Designing a minibinder for hydroxymyristoyl-ACP dehydratase

The target is hydroxymyristoyl-ACP dehydratase from Xanthomonadales: MNASGHEWIERVCIPADHPSLPGHFPGEPVIAGVILLDRLAALLEREGCGVIKRIAAVKFRAPLLPEEEAELQVAVTAGQVRFRVLRNAEILASGEAELA

The starting binder has 77 residues: SEKENIKILIDLFFPGGLPPKNVKAERLVKRFAKALKKFGIKIRKKYLIELIKKFAKVSYKRAKELVEENSEYLNLQ

This is the structural model for those sequences.
Amino acid sequence: MNASGHEWIERVCIPADHPSLPGHFPGEPVIAGVILLDRLAALLEREGCGVIKRIAAVKFRAPLLPEEEAELQVAVTAGQVRFRVLRNAEILASGEAELA
Amino acid sequence: SEKENIKILIDLFFPGGLPPKNVKAERLVKRFAKALKKFGIKIRKKYLIELIKKFAKVSYKRAKELVEENSEYLNLQ
């Protein structure tokens, strides 16, 4: 029996006026990884996958800047979540989470 | 492991590993507490205090006061 999973791709673009940006790196606005995880959590809930129980791993390779277009790619298998954030095929972040 | 959880927390707020120069300790503690609870990241109080001291550049005593004042994350341990 083949392993089954559900996959989603969501475009992500954090506006320059996002409420969390003024207090984070004045003069060098970058998108905090927690904002990307909030987008992941929202996608999982919206698609009926569940609520994140814990983040098992995350690696951030490069920052995402405000107004930059990125792609959140998510795969769910048996309550395990794998995700990546890409900008023009460059992986900016990747990780794994467990659903409750 | 707790070492992995500490790295995850740091990476969530300081992508690229560079702390900002003007981090307000009170704000950082609240942001850490919210993330720890929401994402199931378990870090013992003593390590959280050390992180606040390091990244907000405050005394250990001040970091401890702030961590203890934000009791909601204390339920993660």

The target site combines a helix (Gly33 to Ala41), a strand (Lys53 to Phe60) and neighboring loops. From the binder's first helix, Ile8, Asp11, Leu12 and Phe13 reach this surface, while loop residues Lys38 and Phe39 meet target Asp38 and Ile55. Every structure and binding verdict here comes from computation, not experiment. Each trial is compared with the parent, the best design so far.

Does L12N/G40R weaken or strengthen binding? It is predicted to weaken it greatly. In the parent, binder Leu12 rests against target Gly33, Val34, Leu37 and Phe60, and its backbone hydrogen-bonds to the first two. Loop residue Gly40 only grazes target Lys53 and Arg54. The variant has no reliable modelled placement, but polar Asn plausibly suits the greasy patch poorly, and Arg adds positive charge beside two basic residues.

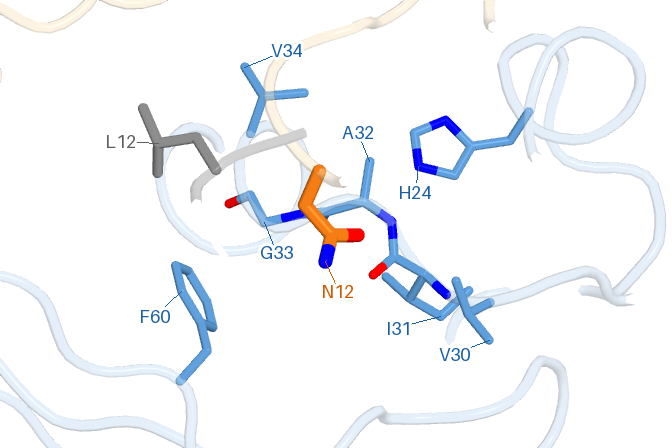
L12N near target Gly33, Val34 and Phe60, with the old side chain gray, the new one orange and the target's residues blue. Dashes in these pictures mark polar contacts in a single prediction; the description keeps to bonds found in a majority of the models.

Would F14A/P15Y hurt how the binder sticks? Yes, it is predicted to hurt. Both positions lie in the loop after the first helix, where Phe14 has no lasting target contact and Pro15 leans on target Val30. The variant's position is uncertain, though losing proline's rigidity may loosen the loop.

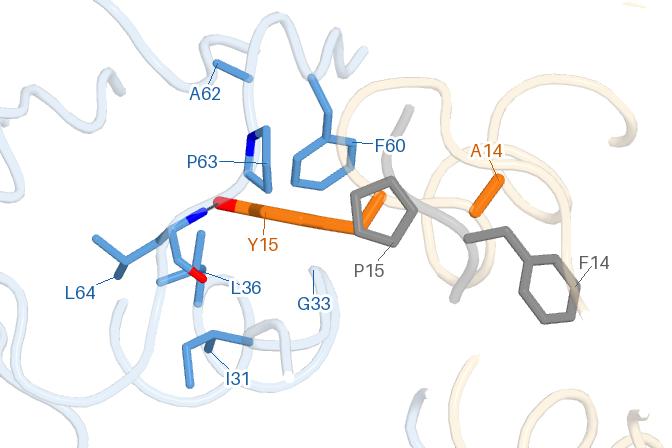
F14A/P15Y near target Ile31, Phe60 and Pro63.

Does I8V/L12F weaken or strengthen the association? It weakens it sharply in the prediction. Binder Ile8 normally lies against target Val58, and Val shortens that reach. Phe keeps position 12 hydrophobic but is larger and flatter than Leu. With no dependable structure, poor fit is only a guess.

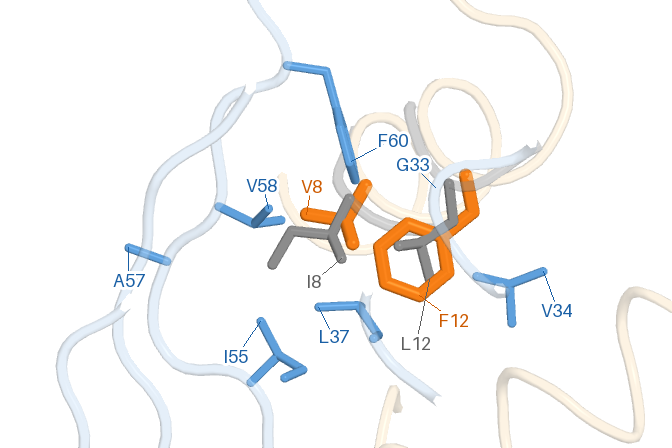
I8V/L12F near target Val34, Leu37 and Val58.

Is R31F/F39Y a variant one would regret ordering? Not really; predicted binding is about unchanged. Binder Tyr39 keeps Phe's contacts with target Leu37, Ile52 and Ile55, and adds hydrogen bonds to Asp38 and the backbone of Leu37 and Asp38. In the second helix, Arg31 only brushed target Ser20, whereas Phe31 meets Val34. Binder Leu12 and Phe13 lose Val34, with Phe13 turning to target His24 and Phe25, so gains and losses may cancel.

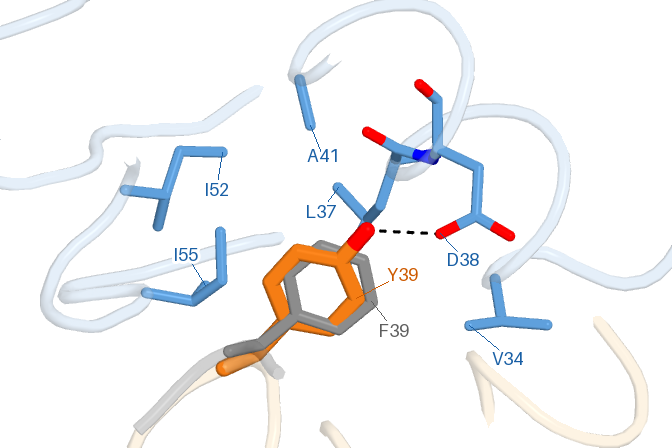
F39Y among target Leu37, Asp38, Ile52 and Ile55.

With D11M/F14W, would the complex be more or less stable? Less stable, by prediction. Binder Asp11 sits against target Phe60, and Met removes its charge, while Trp enlarges a loop residue with no regular contact. No clear binding arrangement emerges to explain the loss.

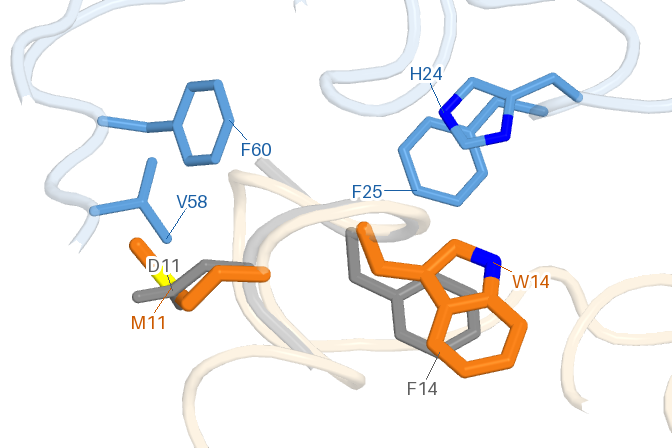
D11M/F14W near target His24, Phe25, Val58 and Phe60.

Does I8V/L18F weaken or strengthen binding? The model says it weakens it. Val again trims the binder side chain facing target Val58, and Phe enlarges loop residue Leu18, which only skims target Phe25. The variant cannot be placed reliably, so neither swap can be singled out.

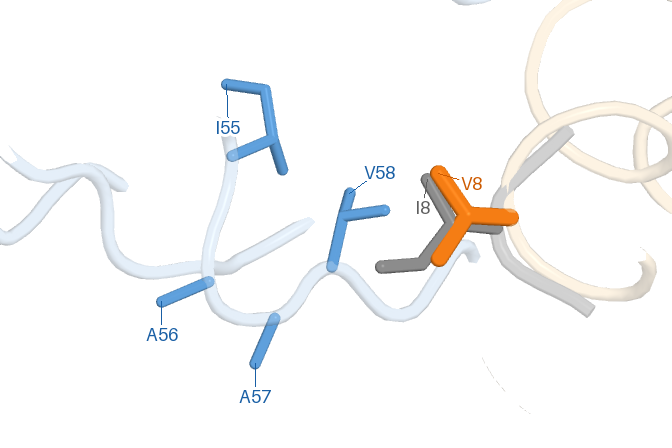
I8V beside the target strand from Ile55 to Val58.

Would L12H/K38Y hurt the binder's hold? Yes, it is predicted to hurt badly. His brings a polar ring to the hydrophobic patch under binder Leu12, and Tyr removes the charge behind binder Lys38's salt bridge to target Asp38. Either could matter, and no trustworthy structure separates them.

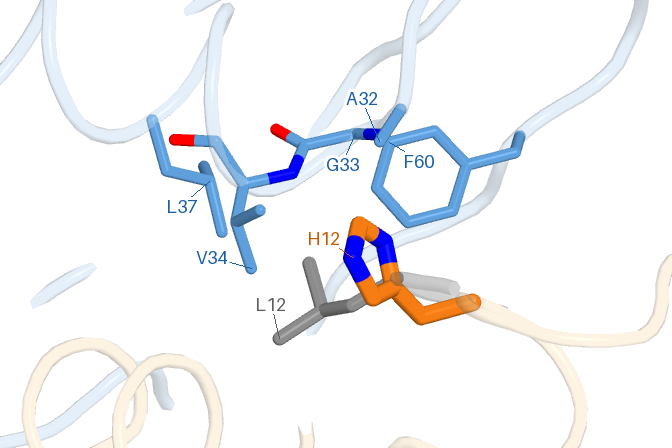
L12H near target Gly33, Val34, Leu37 and Phe60.

Does R31E/F39Y weaken or strengthen the association? It strengthens it in the prediction, and this design becomes the parent. Binder Tyr39 again adds hydrogen bonds at target Leu37 and Asp38 while keeping its hydrophobic contacts and backbone bond to Ile55. A ring tipped with a hydroxyl seems suited to this partly polar pocket. Glu31 makes no lasting target contact, yet the same Tyr brought no net gain alongside Phe31, so position 31 matters too.

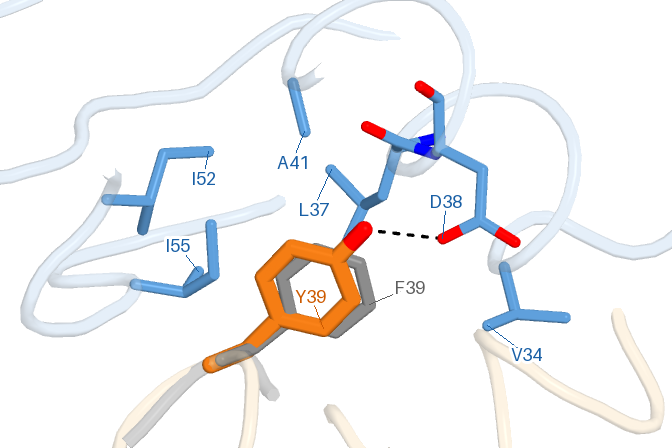
F39Y with target Leu37, Asp38, Ala41 and Ile55.

Would D11E/G16A be a regrettable order? Not really; computed binding holds about steady. The longer binder Glu11 reaches a salt bridge with target Lys59 and a hydrogen bond to Phe60's backbone. Ala16 touches target Ala62, where the loop's Gly had no regular partner. However, binder Leu12 trades target Phe60 for Val58, and Pro15 and Pro20 lose contacts, perhaps offsetting the gains. The parent stays.

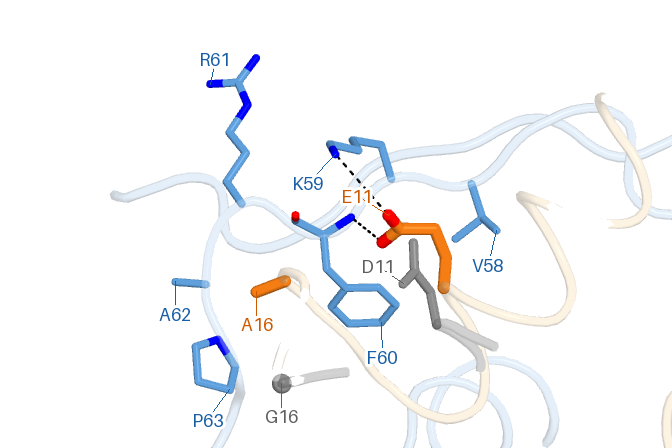
D11E/G16A along target Val58, Lys59, Phe60 and Ala62.

If L12V/P15W went in, would the complex be more or less stable? It is predicted to be less stable. Binder Val12 keeps its backbone bonds but no longer rests on target Gly33 or Phe60. Trp15 leaves Pro's contact with target Val30 and spreads across Ile31, Phe60, Pro63 and their neighbors, hydrogen-bonding to Ala62's backbone. The binder shifts, suggesting that the big ring gains contact at the expense of overall fit.

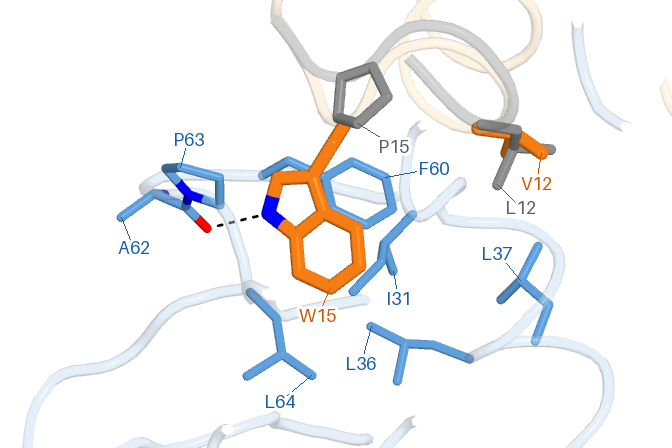
L12V/P15W near target Ile31, Leu37, Phe60 and Pro63.

Does V29A/A35P weaken or strengthen binding? It is predicted to strengthen it greatly, and both swaps join the parent. Both lie in the binder's second helix: position 29 has no regular target contact before or after, and position 35 still only grazes target Val34. Yet the binder settles differently. Its Leu12 and Phe13 let go of Val34, Phe13 gains packing and a backbone hydrogen bond with target His24, and Pro15 reaches target Phe60. Proline can bend a helix and Ala takes less room than Val, so reshaping is a plausible cause, though the swaps' separate roles are unknown.

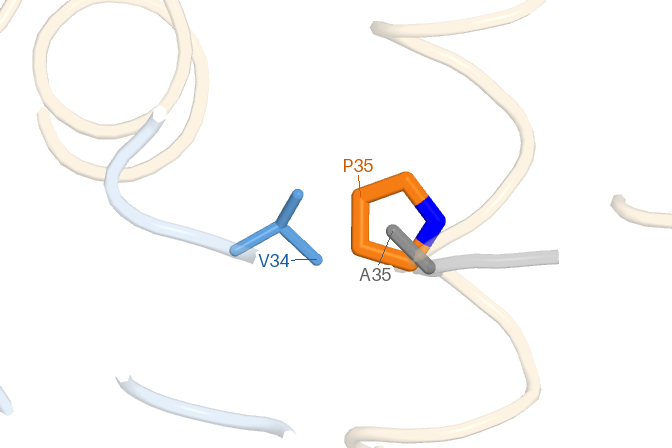
A35P beside target Val34.

Would L12Q/F13W hurt how the binder sticks? Yes, the predicted damage is large. Binder Gln12 keeps the backbone bond to target Gly33 and gains contacts with Val34's backbone and Phe60, but loses Leu37. Trp13 retains target His24 and Phe25 and adds Ala32. Binder Pro15, Leu18 and Lys21 each lose packing, so a polar group in the greasy patch, a bulkier ring, or both may unsettle the loop.

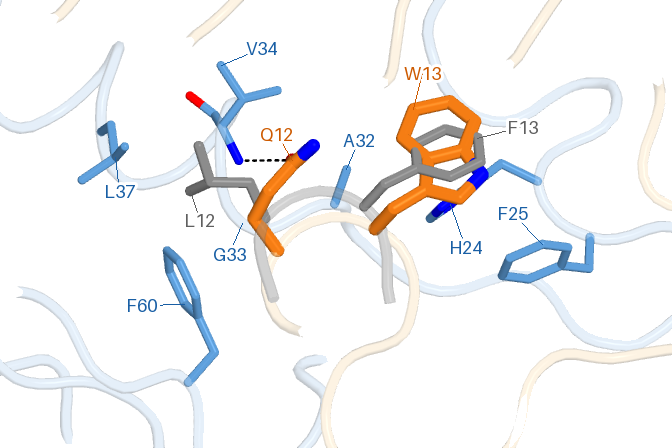
L12Q/F13W near target His24, Phe25, Gly33 and Leu37.

Does D11E/R27L weaken or strengthen the association? It weakens it, according to the model. Where binder Asp11 only skimmed the target strand, Glu touches Lys59 and hydrogen-bonds to Phe60's backbone. In the second helix, Leu27 touches target Gly23 but cannot replace Arg27's hydrogen bonds to the backbone of Ser20 and Pro22. Since Glu11 was tolerated in an earlier pairing, losing Arg is the likelier cause.

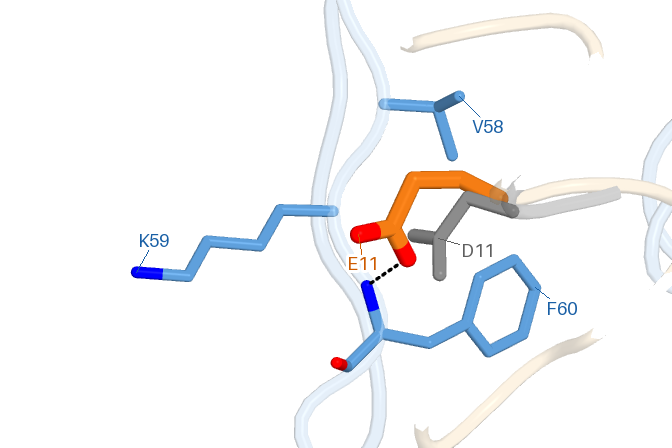
D11E beside target Val58, Lys59 and Phe60.

Would one regret ordering L12N/P15L? Probably; predicted binding gets much worse. Binder Asn12 hydrogen-bonds to target Val34's backbone but, like Gln, gives up Leu37. Leu15 keeps Pro's contacts with target Phe60 and Pro63 and adds Val30, while binder Leu18 loses Val30 and Pro63. The new polar bond apparently cannot repay the lost hydrophobic packing.

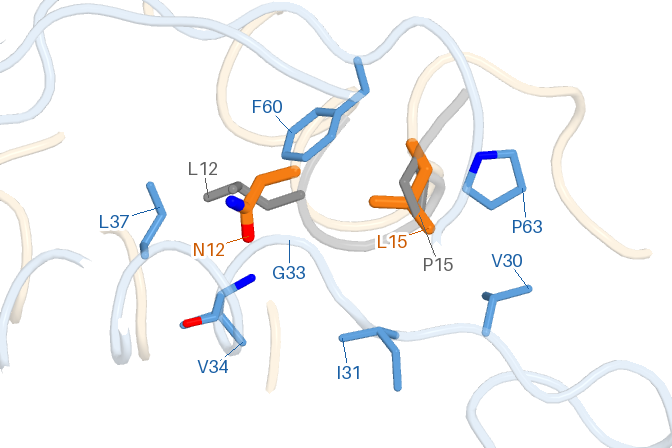
L12N/P15L near target Val30, Val34, Leu37 and Pro63.

With L12E/K21Y, would the complex be more or less stable? Far less stable, the prediction says. Glu puts a charge where binder Leu12 meets target Gly33 and Leu37. Loop residue Lys21 lies against target Phe25 and forms a salt bridge with Glu28, which Tyr cannot make. Both look costly, though the variant has no reliable placement to show it.

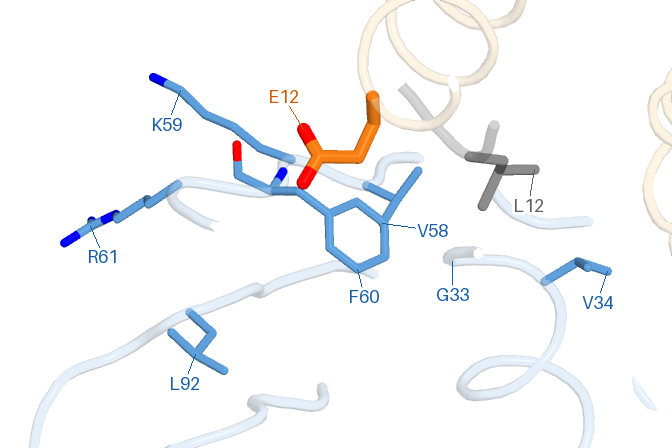
L12E laid onto the parent's pose, near target Gly33, Val34 and Phe60.

Does L12Y/L18M weaken or strengthen binding? It is predicted to weaken it severely. Tyr may be too bulky for binder Leu12's place beside target Gly33, and flexible Met replaces a Leu that now rests on target Val30 and Pro63. No convincing complex emerges, so the cause remains uncertain.

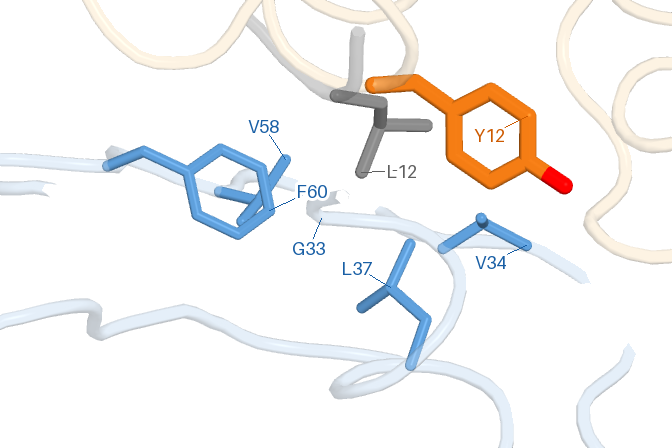
L12Y near target Gly33, Leu37 and Phe60.

The best design carries V29A/R31E/A35P/F39Y, with a confidently modelled interface and far better predicted binding than the start: SEKENIKILIDLFFPGGLPPKNVKAERLAKEFAKPLKKYGIKIRKKYLIELIKKFAKVSYKRAKELVEENSEYLNLQ

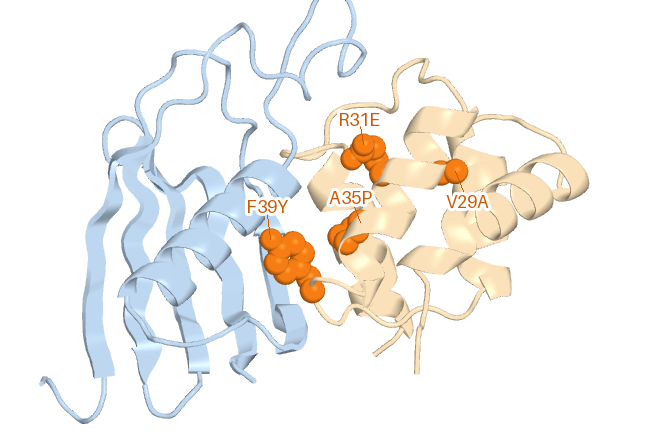
The final complex, with the target pale blue, the binder pale orange and the side chains that differ from the start as orange spheres.

The predictions favor a hydrophobic center with well-placed polar contacts around it. At binder position 12 they favor Leu against target Gly33 and Leu37: every smaller, aromatic, polar or charged replacement fares worse, although each comes with a second swap. Nearby, they favor keeping binder Ile8 on target Ala57 and Val58, Phe13 on His24 and Phe25, Pro15 on Phe60 and Pro63, and Leu18 on Val30 and Pro63.

At the edges, the favored binder has Tyr39, paired with Glu31, to combine ring packing with hydrogen bonds at target Leu37 and Asp38. It keeps Arg27 for the target's loop backbone, and Lys21 and Lys38 for target Glu28 and Asp38. Ala29 with Pro35 appears to help through shape rather than direct contact. The predictions argue against disturbing Leu12, replacing Pro15 with larger residues, or giving up those positive charges just to add hydrophobic surface.